Biochemist: What is the target, and where does the binder sit?

Structural biologist: It is a metallopeptidase family protein from unclassified Bacillota, possibly just one domain. The site combines a helical face, a short strand and nearby loops.

Biochemist: The target sequence is: MKIDEFSDYVVYVSEKEIPPILLRDLNMGIHVSPKRLEDNEEKDYYIMGEYIQDELGNQVVLYYGSFQYFLEDEPLNIWHKEIMDTIKHELIHHIEAMAGQEDLSFQEDIEVLNRKKSKQKKSRN

The starting nanobody, numbered sequentially rather than by an antibody scheme, is: QVQLQESGGGLVQPGGSLRLSCAASGTSIRRNAMGWYRQAPGKERELVASINNLGIANYAESVEGRFTISRDNVKNTLYLQMNSLKPEDTAMYYCRDFSYDSWGQGTQVTVSS

Here is the predicted structure of the unmutated complex.
Amino acid sequence: MKIDEFSDYVVYVSEKEIPPILLRDLNMGIHVSPKRLEDNEEKDYYIMGEYIQDELGNQVVLYYGSFQYFLEDEPLNIWHKEIMDTIKHELIHHIEAMAGQEDLSFQEDIEVLNRKKSKQKKSRN
Amino acid sequence: QVQLQESGGGLVQPGGSLRLSCAASGTSIRRNAMGWYRQAPGKERELVASINNLGIANYAESVEGRFTISRDNVKNTLYLQMNSLKPEDTAMYYCRDFSYDSWGQGTQVTVSS
Repeated sequence: MKIDEFSDYVVYVSEKEIPPILLRDLNMGIHVSPKRLEDNEEKDYYIMGEYIQDELGNQVVLYYGSFQYFLEDEPLNIWHKEIMDTIKHELIHHIEAMAGQEDLSFQEDIEVLNRKKSKQKKSRN
Repeated sequence: QVQLQESGGGLVQPGGSLRLSCAASGTSIRRNAMGWYRQAPGKERELVASINNLGIANYAESVEGRFTISRDNVKNTLYLQMNSLKPEDTAMYYCRDFSYDSWGQGTQVTVSS
């Protein structure tokens, strides 16, 4: 998947597949970085997405370079699944930040899963 | 490679209007989170307005109701319409692409009688 296709799918998911309540107070939205973001502490571990809360506000970033490293030439349905799973994972952090972890049932209702993806070591190409 | 070039700054009287432009190359900004920052002398750079990948805008309280962020996808250009300008709006204004973490070099806005 090329970065423009990836970005179009992120917009599609945000508009069509995610309940609007889960995007409340996500003022910077869900956007795409071209970076392959390596984990600071573990070599060959790459971060697929990140929830960021700072003076700019709240955002989810997907790291296209990390997706490309993991998925390479996988079919589009695999790319779509990984994008959705990563978005859902990062939205857990947003909802926890907004709700202050008030209700475990609420977390289960939003289909919350740990989705900070790490990549197993690949050959060096 | 993403490059951003601001223009449209200048000297304007209080109560006047300016429209800043940020021409982008190396990306289509249509789906990018974008923003305008400003930095007055001796102050830290602050966010003035942002627009996310869904087209939802957010504004600093000090400019809400006076400033409007928008973009033209055909020209690949981000805008900041600034109305009812005040001396406190005097600053260097910067365009930022959050998706690529890229900055423009800035355009000066000076509001003075």

How do they meet?

Structural biologist: All structures and outcomes here are computed predictions, untested by experiment. The binder's CDR1 arginines pair with target Asp8, CDR2 lies against Val11, Met28 and Gly29, CDR3 reaches His31 and Pro34, and the framework covers Leu56. Each trial alters the best design so far, called the template.

Biochemist: What does L54D in CDR2 do?

Structural biologist: It underperforms in silico. Binder Leu54 rests against target Val11, Ser14 and Glu15, whereas the variant has no reliable pose. Aspartate removes hydrophobic surface and brings negative charge near Glu15, either of which could hurt.

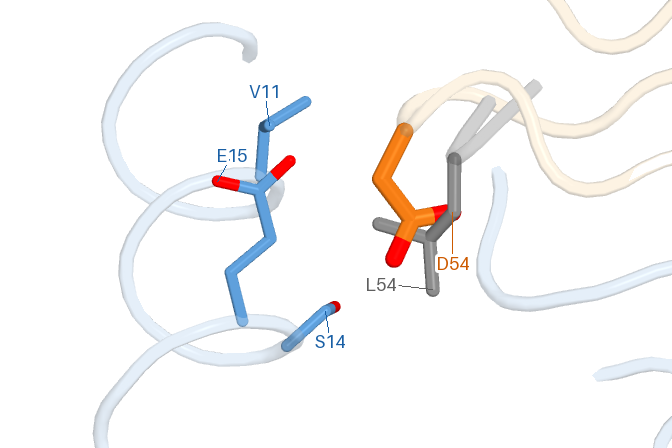
L54D near target Val11, Ser14 and Glu15, with the old side chain gray, the new one orange and target residues blue. These views use one predicted model apiece and draw its polar contacts as dashes; only those that persist from model to model count as bonds in the text.

Biochemist: And N53L+F98M, spanning CDR2 and CDR3?

Structural biologist: Predicted affinity decreases. In the template, Asn53 hydrogen-bonds to the backbone of target Ile30, and Phe98 touches target Met28 and Leu56. Leucine's side chain cannot make that bond and methionine has no ring, but the variant's placement is uncertain and neither swap can be singled out.

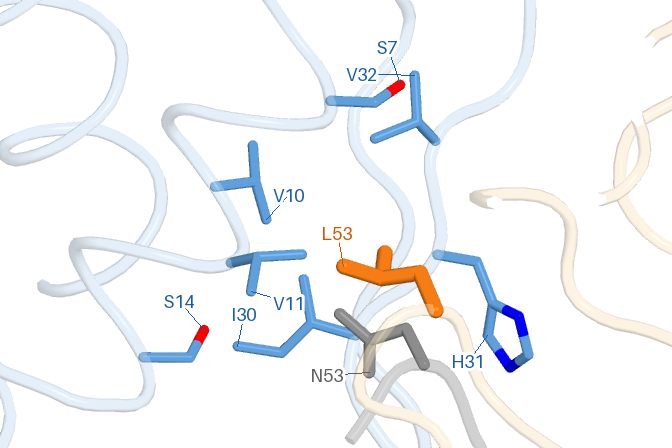
N53L with target Val11, Ile30 and His31.

Biochemist: What about L54H+S99Y?

Structural biologist: The pair is predicted to weaken binding. It replaces the leucine beside target Val11 with a more polar ring, and the serine that hydrogen-bonds to target His31 with a much larger residue. No dependable complex emerges to show which matters.

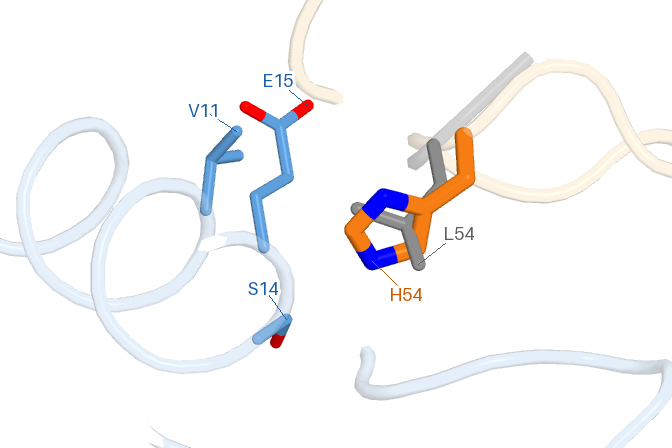
L54H beside target Val11, Ser14 and Glu15.

Biochemist: How does S50L+N52F fare in CDR2?

Structural biologist: It underperforms in silico, so the starting design remains the template. Binder Ser50 and Asn52 both touch target Met28, and Asn52 also meets Gly29. Enlarging both might crowd that loop, although the pose is too uncertain to tell.

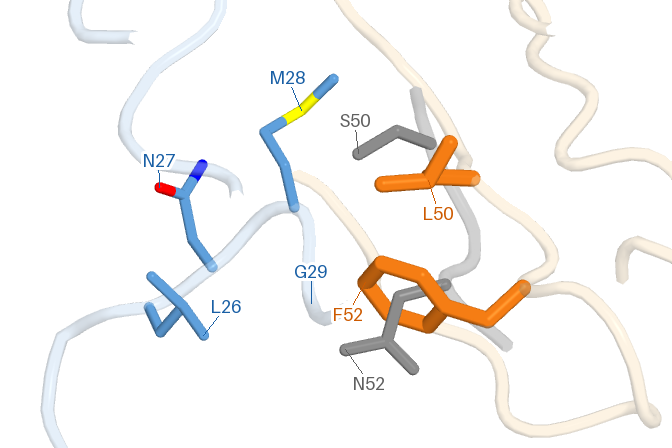
S50L+N52F by target Asn27, Met28 and Gly29.

Biochemist: And N52F+S99F?

Structural biologist: Predicted affinity increases greatly, and this becomes the template. Phe52 keeps the contacts with target Met28 and Gly29, where glycine's lack of a side chain may leave room for a ring. Phe99 trades the His31 hydrogen bond for a hydrophobic patch of target Ile3, Val32 and Pro34. Burying these surfaces could explain the gain, though the swaps share the credit.

The surroundings shift too. Binder Tyr37 gains a hydrogen bond to target Leu56's backbone, Asn53 loses its bond to Ile30, and binder Glu44 approaches the like-charged target Glu55.

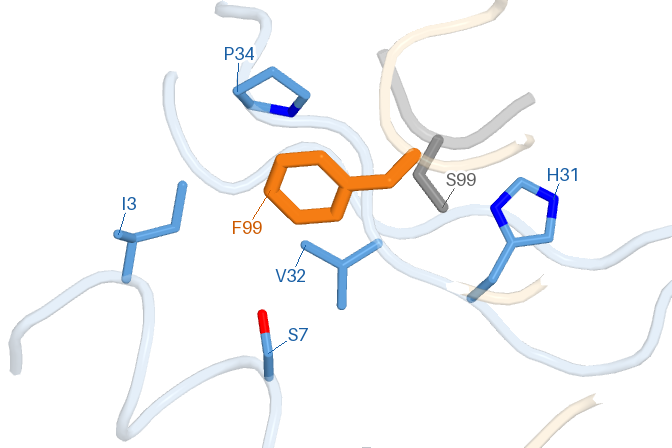
S99F with target Ile3, Val32 and Pro34.

Biochemist: What happens with F98W+F99I in CDR3?

Structural biologist: It underperforms by a wide margin in silico, with no convincing pose. The template's Phe98 now lies against target Met28 and His31, and Phe99 covers the Ile3 patch. Tryptophan may be too bulky for the former, or isoleucine poorly shaped for the latter.

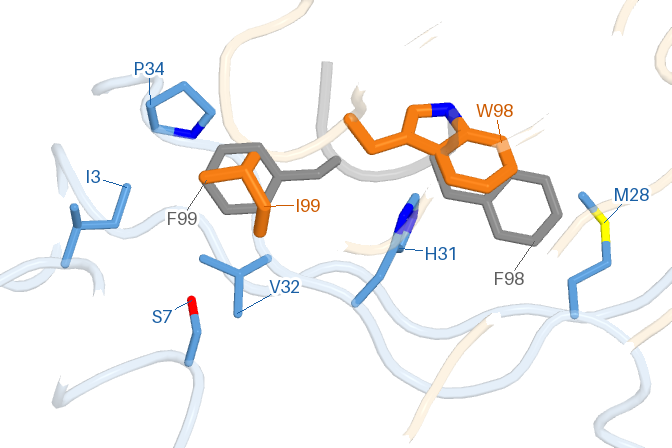
F98W+F99I near target Ile3, Met28, His31 and Pro34.

Biochemist: And F99L alone?

Structural biologist: Predicted affinity decreases sharply, and the model cannot place the binder reliably. Leucine is hydrophobic too, so target Ile3, Val32 and Pro34 probably favor the reach and flat face of phenylalanine.

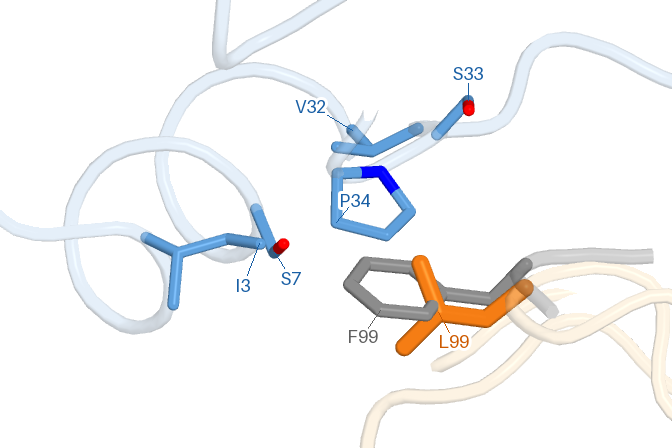
F99L beside target Ile3, Val32 and Pro34.

Biochemist: What about R30Q+F98L, in CDR1 and CDR3?

Structural biologist: That is predicted to weaken binding. In this template, binder position 30 has no lasting target contact as either arginine or glutamine. Leu98 still touches target Met28 and His31, but binder Arg31 loses its packing and salt bridge with target Asp4. The cost could come from that loss or from the missing ring.

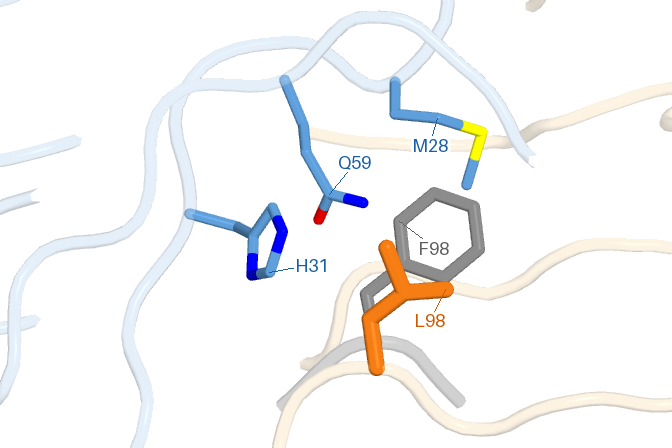
F98L with target Met28 and His31.

Biochemist: How does L54Y+F98R do?

Structural biologist: It underperforms badly in silico and yields no trustworthy pose. Leu54 only grazes target Val11 and Glu15 here, and tyrosine adds bulk there. Arginine puts a charge where Phe98 meets target Met28 and His31. Either could be unfavorable.

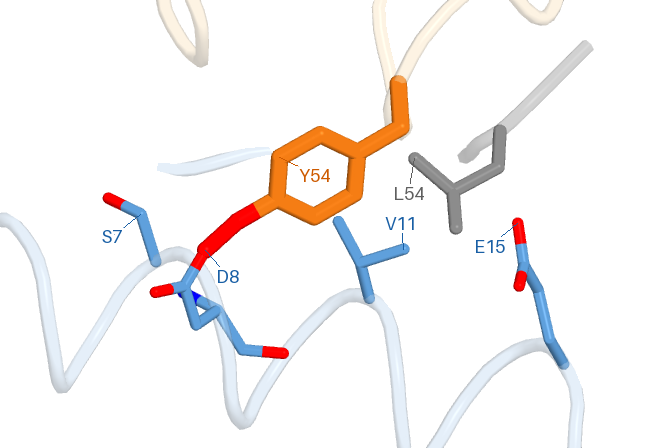
L54Y near target Val11 and Glu15.

Biochemist: And A33I in CDR1?

Structural biologist: It is predicted to weaken binding severely. Binder Ala33 sits against target His31, and with isoleucine the binder's position becomes uncertain. I infer that there is little room for a larger, branched side chain.

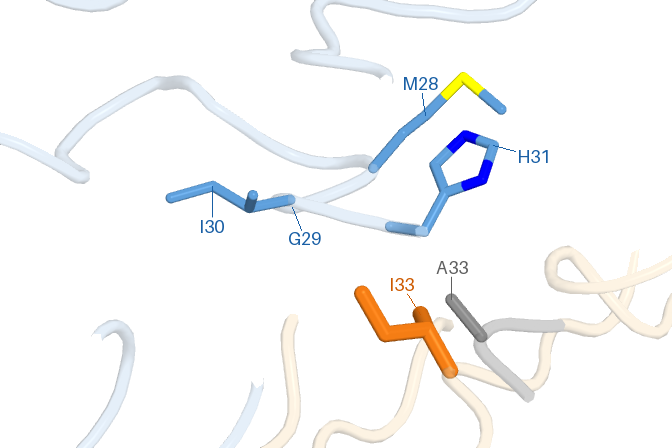
A33I with target Gly29, Ile30 and His31.

Biochemist: What does F52N+N53F give?

Structural biologist: A large decrease in predicted affinity. It takes the ring off target Met28 and Gly29 and adds one where Asn53 meets target Val11 and Glu15. Lost packing and crowding at the helix are both plausible, but no reliable pose distinguishes them.

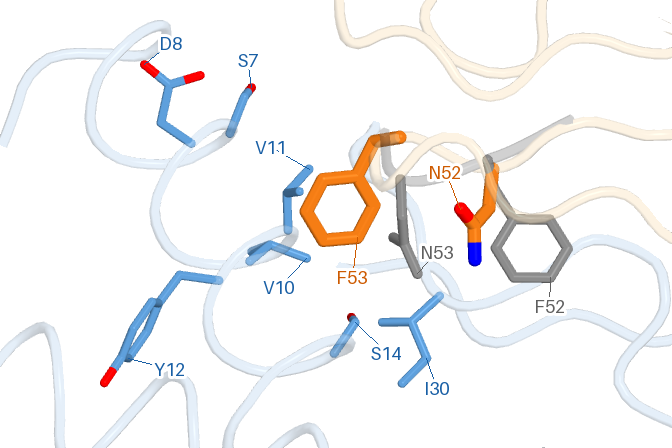
F52N+N53F laid onto the earlier design's pose, near target Val11, Ser14 and Ile30.

Biochemist: And S50D+R96N, in CDR2 and CDR3?

Structural biologist: This pair underperforms heavily in silico, again without a settled pose. Ser50 hydrogen-bonds to the backbone of target Asn27, while Arg96 just brushes target Met28 and Leu56. Aspartate may be costly to bury against that loop, though losing the arginine could also contribute.

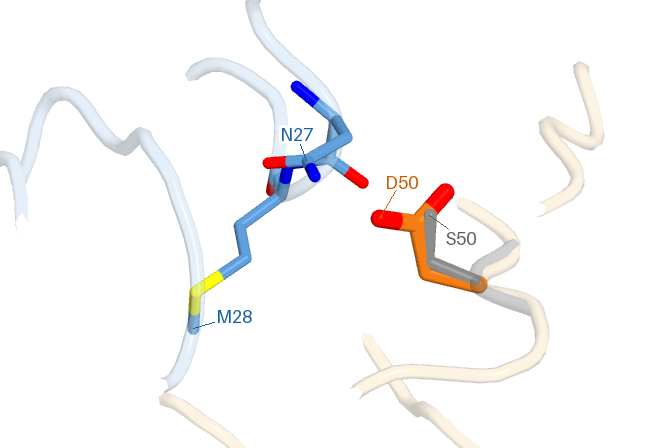
S50D laid onto the earlier design's pose, beside target Asn27 and Met28.

Biochemist: What about N53V+N58Y in CDR2?

Structural biologist: It outperforms the template in silico and replaces it. Like the asparagine, Val53 touches target Val11, now as a nonpolar partner, and its backbone hydrogen-bonds to Glu15. Tyr58 keeps the contact with target Asn27 and adds a hydrogen bond to Leu23's backbone. Binder Phe52 also reaches Asn27, Ala33 leaves His31, and the Glu44 approach to Glu55 disappears. Any of the favorable changes might contribute.

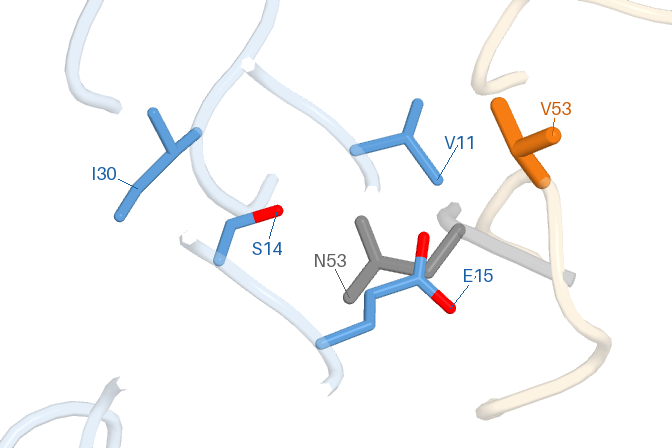
N53V with target Val11, Ser14 and Glu15.

Biochemist: And F98Y?

Structural biologist: Predicted affinity increases, so Tyr98 joins the template. Both rings lie against target Met28 and His31, and the added hydroxyl shows no new hydrogen bond. Binder Phe52 even loses its Asn27 contact, so the contacts do not explain the gain.

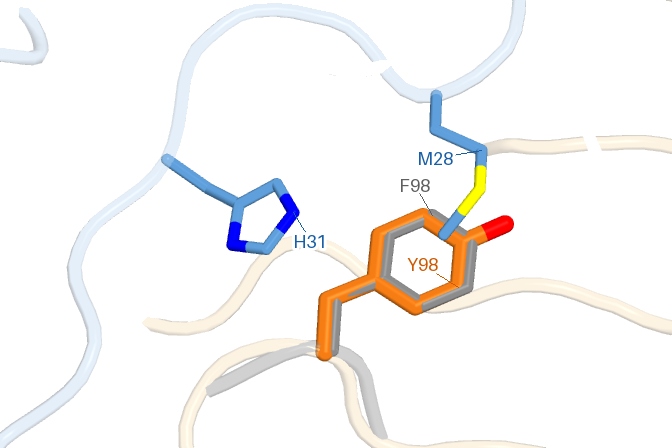
F98Y against target Met28 and His31.

Biochemist: What does Y58N+Y98F do?

Structural biologist: It is predicted to weaken binding greatly. Asn58 still touches target Asn27, and Phe98 still meets Met28 and His31, so the partners alone offer no explanation. The tyrosines evidently matter as a pair or individually, and Val53 does not compensate for their absence.

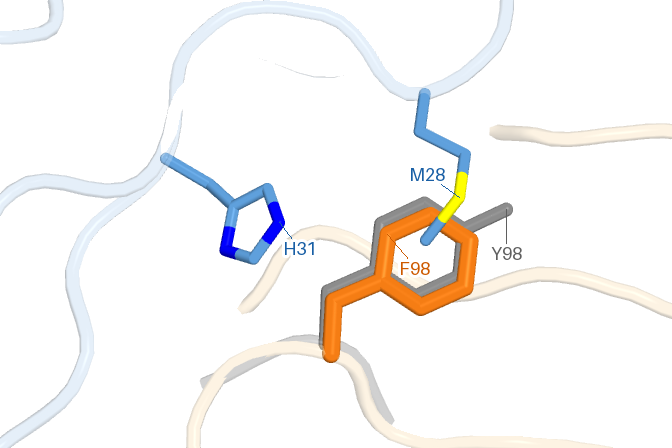
Y98F against target Met28 and His31.

Biochemist: How about V53R?

Structural biologist: Predicted affinity decreases steeply. Arg53 keeps the contact with target Val11 and gains a salt bridge to Asp8, but loses the backbone hydrogen bond to Glu15. Neighboring binder Leu54 loses its own backbone bond to Glu15 and its contact with Lys16. The long side chain probably shifts CDR2, costing more than the salt bridge returns.

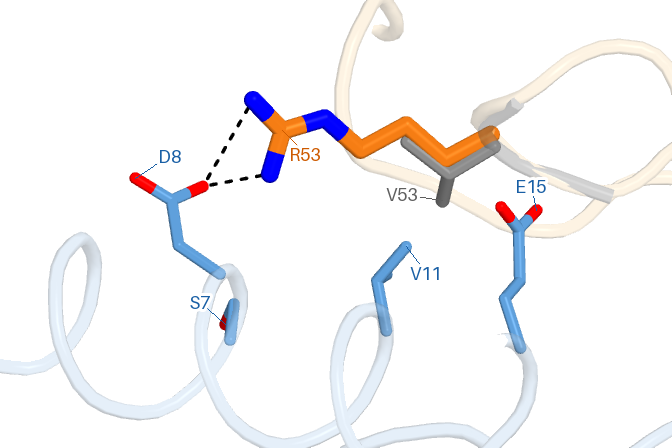
V53R with target Asp8, Val11 and Glu15.

Biochemist: And V53L?

Structural biologist: It underperforms in silico. Leu53 touches target Val11, and binder Ala33 regains His31, but the same Glu15 bonds and Lys16 contact disappear. Since both leucine and arginine do this, valine's compact shape seems to matter beyond hydrophobicity.

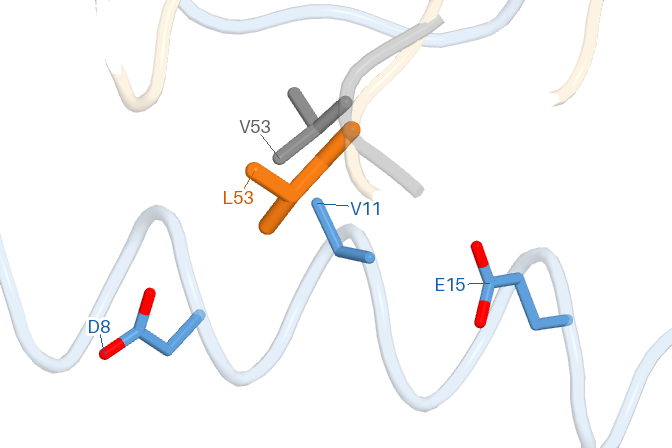
V53L with target Asp8, Val11 and Glu15.

Biochemist: What about Y58L?

Structural biologist: It is predicted to weaken binding substantially. Leucine still touches target Asn27, yet binder Arg45 loses target Leu56, and Leu54 loses its Glu15 backbone bond and Lys16 contact. The template's Tyr58 no longer shows the Leu23 bond, so its ring may instead help hold the whole binder in position.

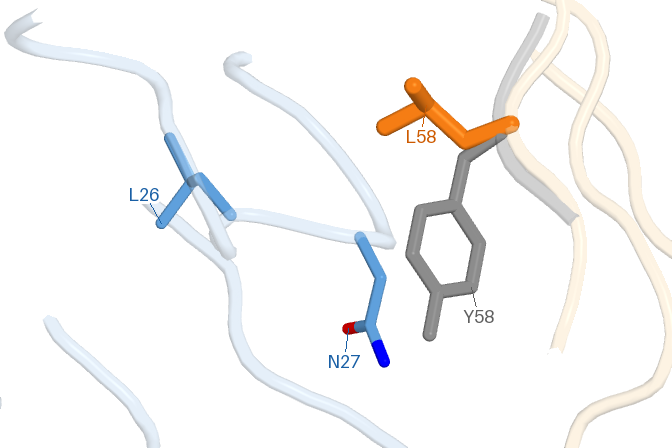
Y58L beside target Leu26 and Asn27.

Biochemist: Which design is best overall?

Structural biologist: The one carrying N52F+N53V+N58Y+F98Y+S99F. It far outperforms the start in silico and has a confidently predicted interface. Its sequence is: QVQLQESGGGLVQPGGSLRLSCAASGTSIRRNAMGWYRQAPGKERELVASIFVLGIAYYAESVEGRFTISRDNVKNTLYLQMNSLKPEDTAMYYCRDYFYDSWGQGTQVTVSS

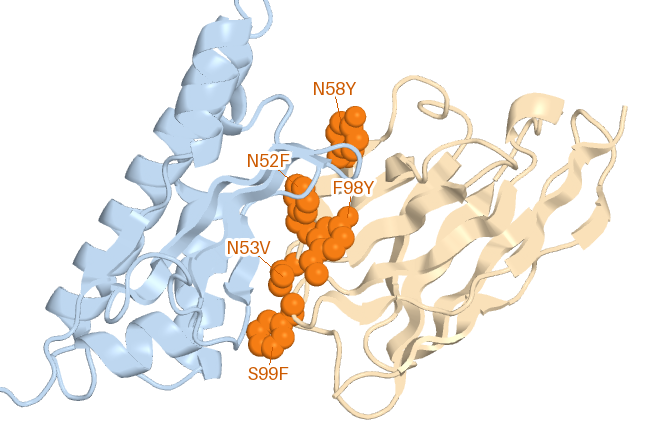
The final complex, with the target pale blue, the binder pale orange and side chains that differ from the start as orange spheres.

Biochemist: So what does this target want from a binder?

Structural biologist: The predictions favor aromatic rings along its loop and strand: Tyr58 against target Asn27, Phe52 over Met28 and Gly29, Tyr98 on Met28 and His31, and Phe99 on Ile3, Val32 and Pro34. Single swaps support the choices at 58, 98 and 99, while Phe52 is only ever changed alongside another residue.

Against the helix, they favor compact Val53 beside Leu54, both touching target Val11 and bonding to Glu15 through their backbones. In support, binder Arg31 pairs with target Asp4 and Asp8, Ser50 bonds to Asn27's backbone, and framework Tyr37, Arg45 and Trp103 surround Leu56.

They disfavor leucine in place of the rings at 58 and 99, longer side chains at 53, isoleucine at 33 and aspartate at 54. Above all, they favor side chains that fit without disturbing their neighbors' contacts, even over ones that offer an extra salt bridge.